Scientist: A tryptophan sits on a loop between helices near the start of our target, a helix-turn-helix protein from Solirubrobacter.

The target sequence is MRSRTTDHFTRRRNVLLAQHHRDQGWSIAQIAHLLNRAPATIRGYLHDPTGTKAKARKAGYAGICHKCGAPTSGADGKGRAAQHCQRCKPQSRPRWTRETVRGAHRFWRERFGFPASSVDWSGTHARRRGGDALSRYQSARWPSQSVIRRLYGTPAAAVADAFPPEHDEHARS

Our starting design, a 65-residue minibinder, is PNMPGGMLVSRAMLRFERAVAAGSPYLDEDFQRFLRDTEAISRRYGVDPALYVKIQRERYEQAKQ

The predicted pose of the binder on its target:
Amino acid sequence: MRSRTTDHFTRRRNVLLAQHHRDQGWSIAQIAHLLNRAPATIRGYLHDPTGTKAKARKAGYAGICHKCGAPTSGADGKGRAAQHCQRCKPQSRPRWTRETVRGAHRFWRERFGFPASSVDWSGTHARRRGGDALSRYQSARWPSQSVIRRLYGTPAAAVADAFPPEHDEHARS
Amino acid sequence: PNMPGGMLVSRAMLRFERAVAAGSPYLDEDFQRFLRDTEAISRRYGVDPALYVKIQRERYEQAKQ
């Protein structure tokens, strides 16, 4: 489920409907069920309908990303400013599968214009090379060489799976 | 609370929201369908349509711009 450029309208819709049904005597649980949202979210809609209080609390935690130096906001869950911006934020370690590795290769090629090599996804090599290589490596979480070897045996097999010879030229639309 | 009526209006609203998101070339007709469906649900289940119509009219007017 995703929410994109209509997030303002979607939130406003849900706030107005939550208020309406609450005024008609619906329970928080009933409203949550209707709107397919968590009960805590419904309480937030009723308590903080504009989101101003949540935004103010988040803004009160000013920090600097330890990785790129960009400003951060929000808490780290331990009462301190966030240590990473959204781009640099450490992710939960994904369980890599052939499908998600294929997706990583396609995302890399789409974003940077060339297929990732075996060294592009090595933190040691990226730091040694510096510059654009390091920046590309740091732009997201990528599968390690041990993951690639486990799933495919070789990096070439993973590339071949993501970019079969006829894929882009043959499978239009 | 009127759960069956509320669920049906929610589905009608979502259908129109999807048409807007998809860039429907027939948006005026999509909105009229939403109005008709909401009126029918209102009559059958006793749901006051005013707020639902207000919300989706604002979405419709924004999408026309």

Colleague: The structures and binding effects are all computed rather than measured, so they may be mistaken. Each candidate is compared with the parent, the best design so far.

Scientist: What does P1W/Y52S do to complex formation?

Colleague: It is predicted to be disfavoured. The binder's loop residue Pro1 gains bulk, while Tyr52 in helix 3 loses its ring. Neither design has a reliable pose, so contacts can't say why.

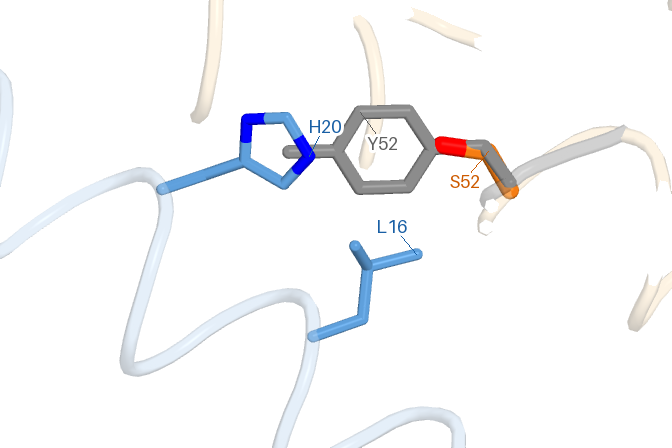
Y52S near target Leu16 and His20, old binder overlaid on the new pose, with the old side chain gray, the new orange and target residues blue. In every panel, a dashed line is a polar contact in that particular model; the text goes by what most predictions agree on, which may be fewer bonds.

Scientist: How would E17F change the interaction?

Colleague: It is expected to weaken it. An aromatic ring replaces an acid in helix 1, and the binder's placement stays uncertain.

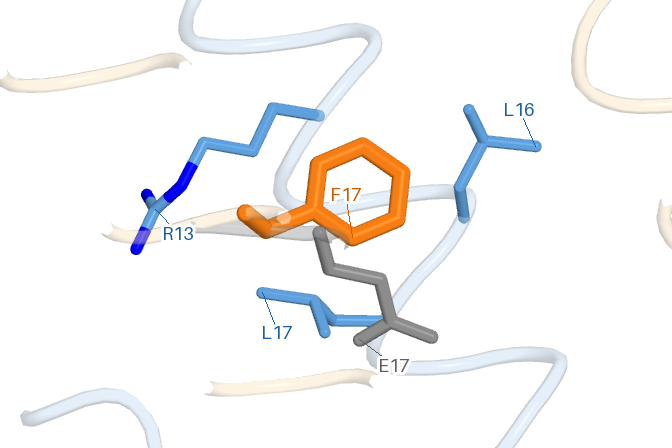
E17F near target Arg13, Leu16 and Leu17, old binder overlaid on the new pose.

Scientist: Does M13K cost us any binding?

Colleague: Yes, a loss is predicted. A hydrophobic position in helix 1 turns positive, with no dependable contacts to interpret.

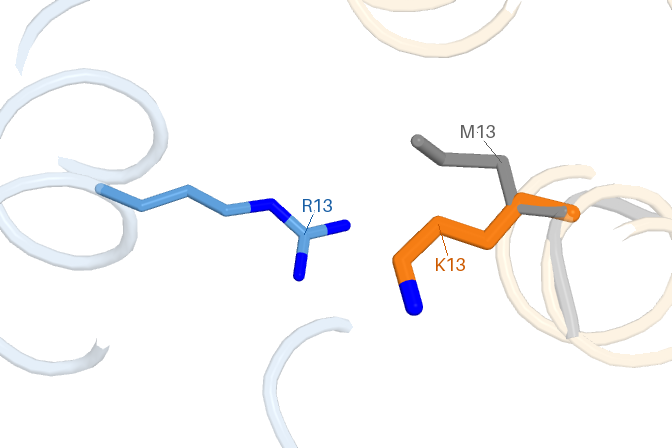
M13K near target Arg13, old binder overlaid on the new pose.

Scientist: What is the outlook for the complex with P1W/Y52L?

Colleague: Its formation is predicted to be disfavoured. Leucine keeps binder position 52 hydrophobic, but no clear pose emerges, and either edit could be responsible.

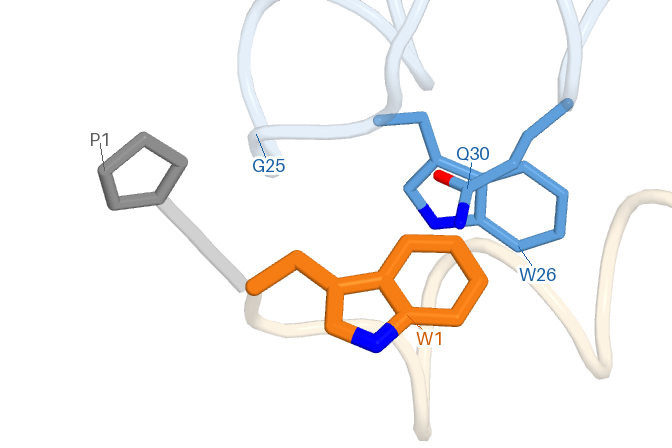
P1W near target Gly25, Trp26 and Gln30, old binder overlaid on the new pose.

Scientist: How would E17N/Y52F affect the interaction?

Colleague: It would weaken it, as modelled. The binder gives up a charge and a ring hydroxyl, and still has no definite seat on the target.

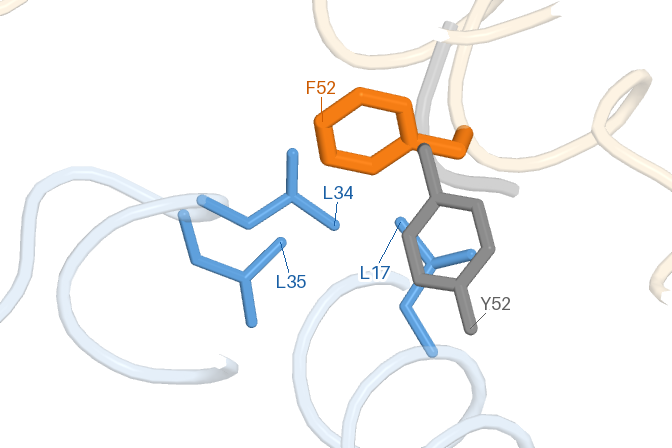
Y52F near target Leu17, Leu34 and Leu35, old binder overlaid on the new pose.

Scientist: Does L14E cost us anything?

Colleague: No, it gains predicted binding and becomes the parent. A credible pose appears, though the new glutamate in helix 1 only grazes target Arg13 and Leu34. Perhaps a charge at the rim helps decide which hydrophobic face meets the target.

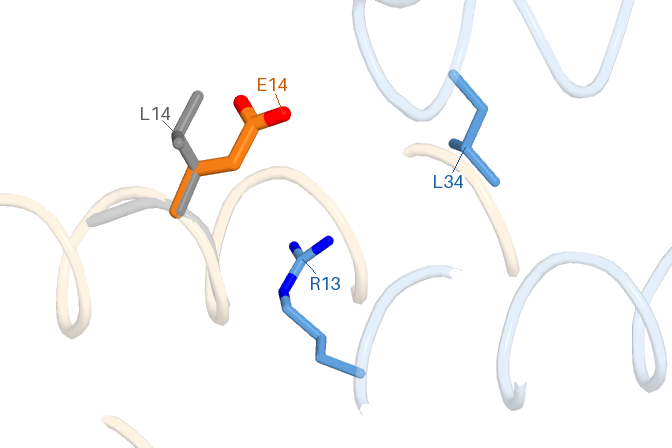
L14E near target Arg13 and Leu34, old binder overlaid on the new pose.

Scientist: Predict the effect of M3A/Y52L on complex formation.

Colleague: It is predicted to be strongly disfavoured. In the parent, Met3 of helix 1 rests on target Trp26 and Gln30, and binder Tyr52 on target Leu17, His20 and His21. Shrinking both leaves the pose unresolved, probably through lost packing, though their shares can't be separated.

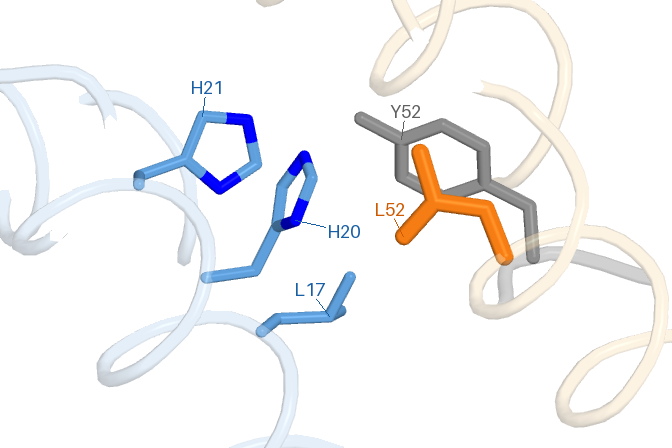
Y52L with target Leu17, His20 and His21.

Scientist: How would K64T change the interaction?

Colleague: It likely wouldn't, by the prediction. Neither residue holds a lasting target contact from the end of helix 3. The pose shifts and binder Met7 leaves target Leu34, but the parent stays.

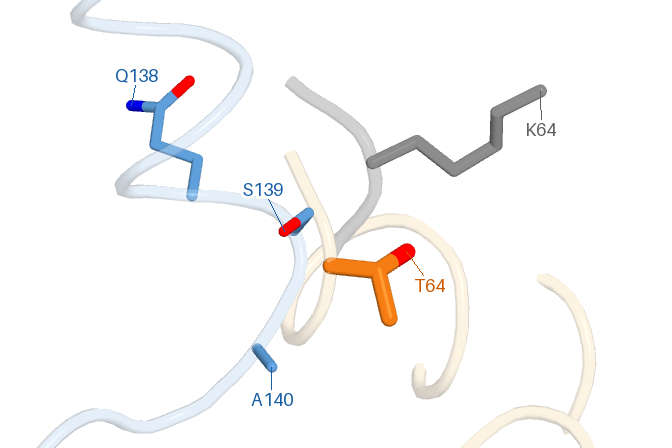
K64T with target Gln138, Ser139 and Ala140.

Scientist: Is there a cost to M3S/M7H?

Colleague: Yes, a large predicted loss. These binder methionines cover target Trp26, Gln30 and Leu34. Their more polar replacements presumably suit that largely greasy patch poorly, and the pose becomes unreliable.

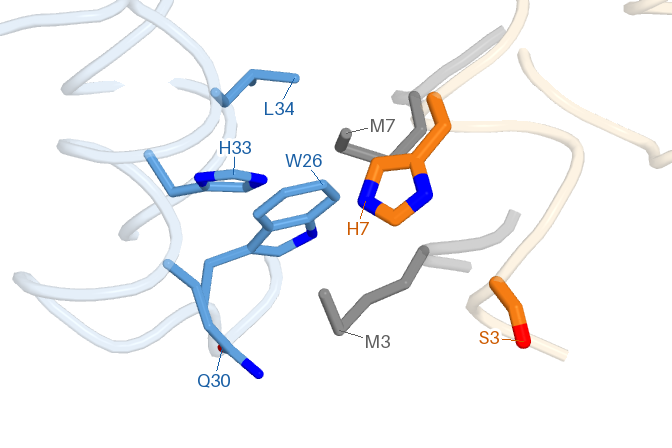
M3S/M7H overlaid on the parent's pose, with target Trp26, Gln30, His33 and Leu34.

Scientist: What does I55E do to complex formation?

Colleague: It is predicted to be heavily disfavoured. Binder Ile55, in helix 3, nestles against target Arg13, Leu16 and Leu17. Glutamate leaves no convincing pose, probably because burying a charge against leucines costs more than the nearby arginine repays.

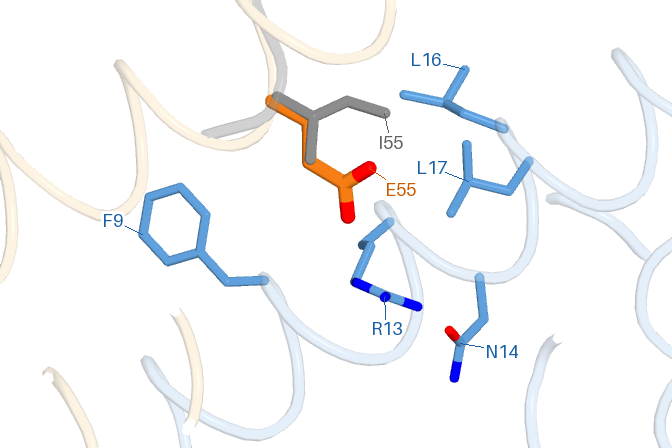
I55E overlaid on the parent's pose, with target Phe9, Arg13, Asn14, Leu16 and Leu17.

Scientist: How would L51N alter the interaction?

Colleague: It is expected to weaken it. Binder Leu51, a turn earlier, lies against target His20. A polar amide likely covers that ring less well, and the placement becomes uncertain.

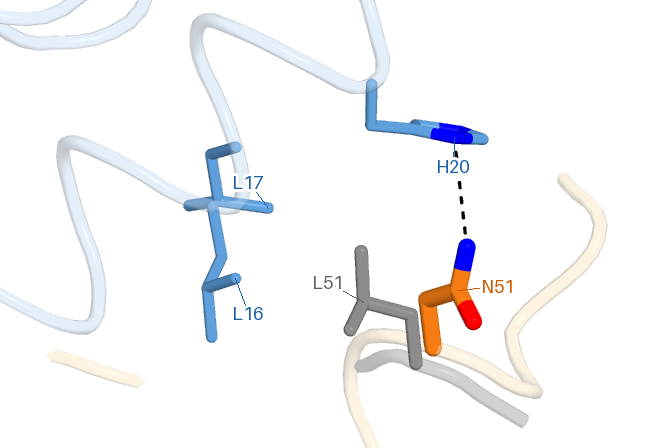
L51N with target Leu16, Leu17 and His20.

Scientist: Does S10M cost us binding?

Colleague: No, the predicted gain is large, and this is the new parent. Binder Ser10 in helix 1 touches only target Leu34, whereas methionine also reaches Leu17 and Leu35, plausibly filling a hydrophobic gap. The pose shifts too: binder Met3 picks up target His33 and Leu34, and binder Glu17 meets target Phe9. Binder Arg59 escapes the like charge of target Arg13, though binder Tyr52 leaves target His21. The gain may owe much to this rearrangement.

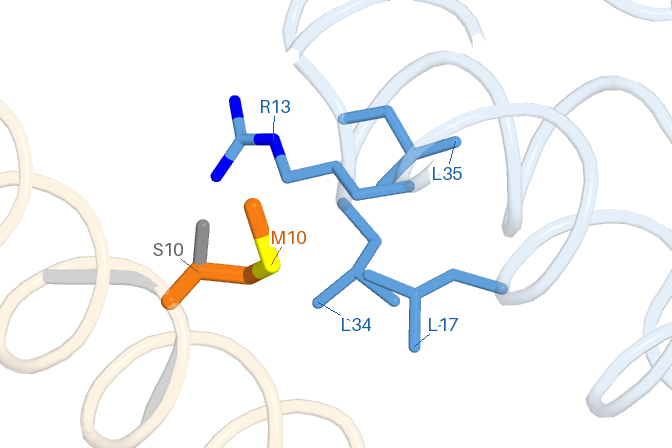
S10M near target Arg13, Leu17, Leu34 and Leu35, old binder overlaid on the new pose.

Scientist: What happens to complex formation with E58L?

Colleague: It is predicted to be disfavoured. Binder Glu58 in helix 3 forms a salt bridge with target Arg12, while leucine leans on target Phe9 instead. Binder Tyr52 regains target His21, but binder Glu17 loses Phe9, so the leucine may be disturbing the packing around that ring.

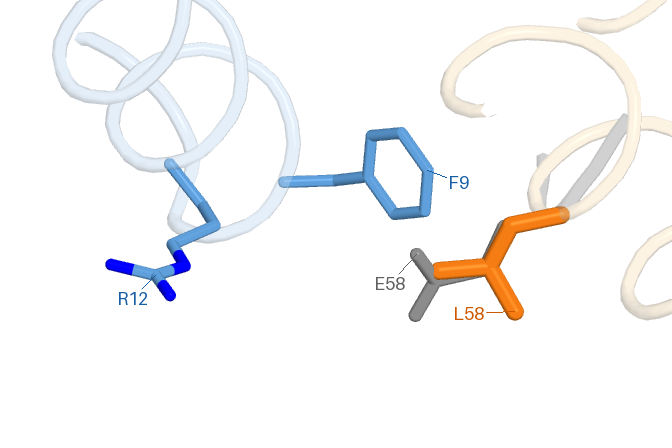
E58L with target Phe9 and Arg12.

Scientist: How would E17L change the interaction?

Colleague: It would weaken it, as computed. Binder Glu17 touches target Phe9 and forms a salt bridge with target Arg13. Leucine keeps only packing against the arginine, suggesting that the charge matters. The pose also moves, restoring the binder's Tyr52 contact with target His21 but trimming contacts at binder Met3 and Leu51.

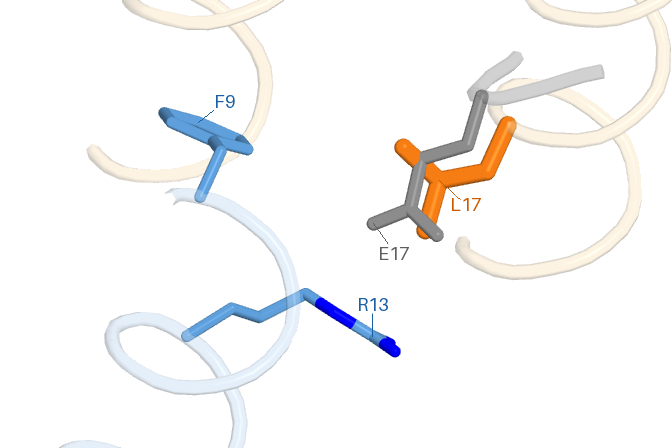
E17L with target Phe9 and Arg13.

Scientist: Do we lose anything with G6Y/R59L?

Colleague: No, predicted binding improves, and both edits pass into the parent. Binder Gly6 in helix 1 merely brushes target Leu34, while tyrosine lies against target His21 and Trp26. In helix 3, Leu59 keeps the arginine's contact with target Phe9 without bringing positive charge to an arginine-rich surface. Either edit could help. Binder Tyr52 also recovers target His21, while binder Met10 loses target Leu17.

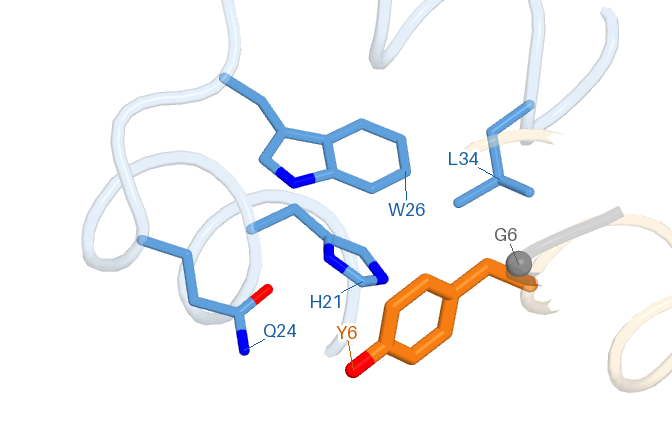
G6Y with target His21, Gln24, Trp26 and Leu34.

Scientist: Predict the effect of L51M on complex formation.

Colleague: It is predicted to be about unchanged, so the parent stays. Methionine keeps target His20 but drops target Leu17. Hydrophobic cover for the histidine seems sufficient.

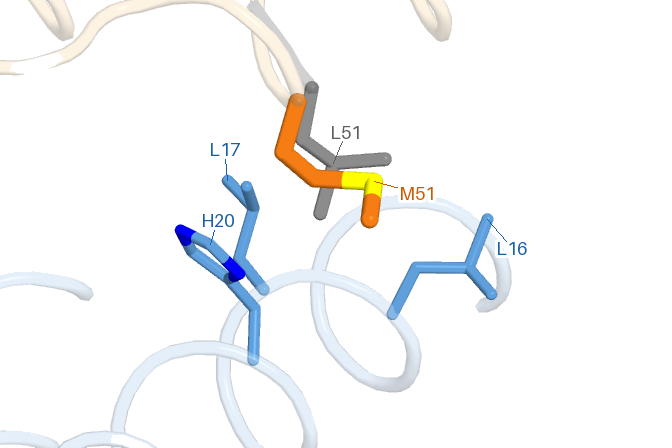
L51M with target Leu16, Leu17 and His20.

Scientist: How would P1V/M10A affect the interaction?

Colleague: Little change is expected, and neither edit is kept. Valine adds target Gln30 to the proline's contact with target Trp26. Alanine loses target Leu35 and scarcely reaches Leu34, which binder Met3 also releases. Valine may compensate, or binder Tyr6 may now make a long side chain at position 10 less necessary.

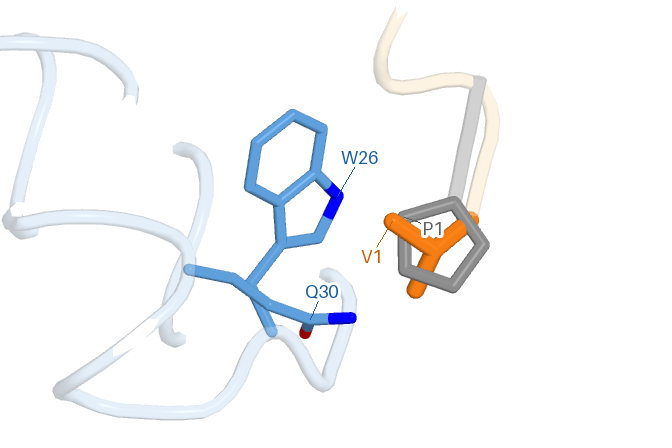
P1V with target Trp26 and Gln30.

Scientist: Does E17N/E58R cost us anything?

Colleague: Yes, binding is predicted to fall. Binder Asn17 loses target Phe9 and the salt bridge to Arg13, which it only skims, while binder Arg58 loses the bridge to target Arg12. Binder Met13 also leaves target Leu17. Binder Glu14 now pairs with target Arg13, apparently without making up the difference.

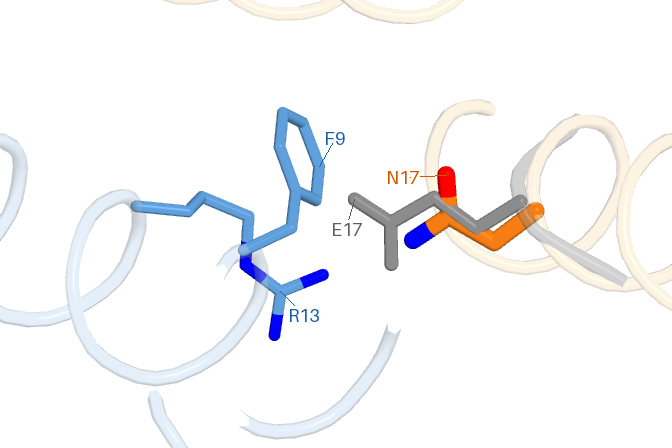
E17N with target Phe9 and Arg13.

Scientist: What does E58R alone do to complex formation?

Colleague: It is predicted to leave it about the same, so the parent stands. Arginine makes no lasting target contact, so the bridge to target Arg12 looks dispensable. That points to E17N, alone or in combination, for the previous loss, and suggests that E58L suffers from more than a missing bridge.

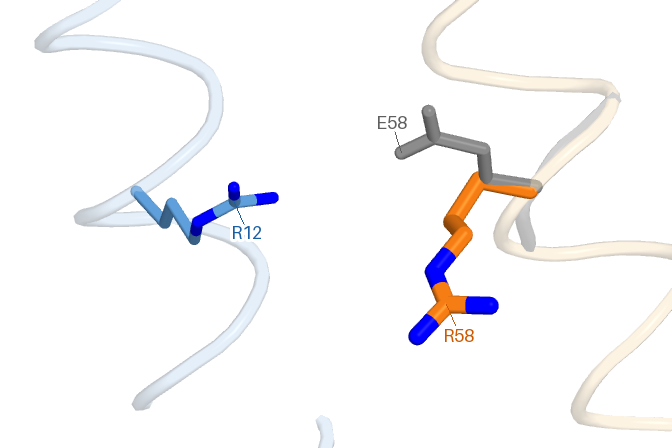
E58R with target Arg12.

Scientist: Which design comes out best overall?

Colleague: The one carrying G6Y/S10M/L14E/R59L, predicted to bind far better than the start, with a confidently modelled interface.

Its sequence is PNMPGYMLVMRAMERFERAVAAGSPYLDEDFQRFLRDTEAISRRYGVDPALYVKIQRELYEQAKQ

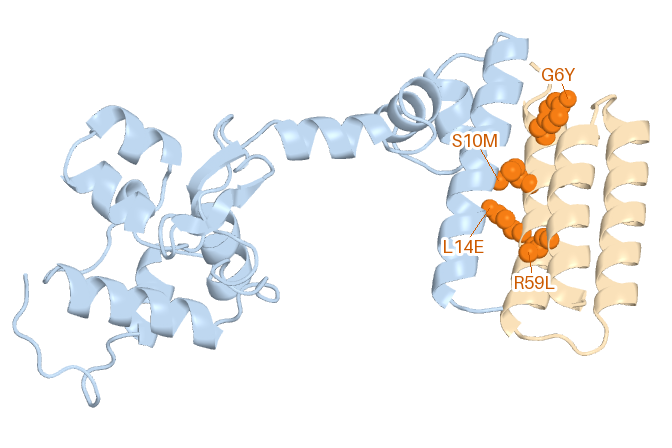
The whole final complex, target pale blue and binder pale orange, with side chains that differ from the start as orange spheres.

Scientist: So what does this target want from a binder?

Colleague: The predictions favour a hydrophobic face across two helices, with acids at its edge. Binder Pro1, Met3 and Tyr6 gather around target Trp26, while binder Met7, Met10 and Met13 extend the cover over target His33, Leu34, Leu35 and Leu17. Methionine at position 10 helps greatly when introduced, though alanine is later tolerated alongside P1V.

On helix 3, they favour Ile55 against target Phe9, Arg13, Leu16 and Leu17, and leucine or methionine at position 51 over target His20. Binder Tyr52 packs against and hydrogen-bonds to target His21, and binder Leu59 meets target Phe9, though neither is edited alone. Among the charges, they favour binder Glu17 paired with target Arg13, and glutamate over leucine at position 14. Position 58 accepts either charge but fares worse with leucine.

They disfavour a charge at binder position 55, a polar amide at 51, removing the acid at 17, and shrinking Met3 together with replacing Met7 or Tyr52.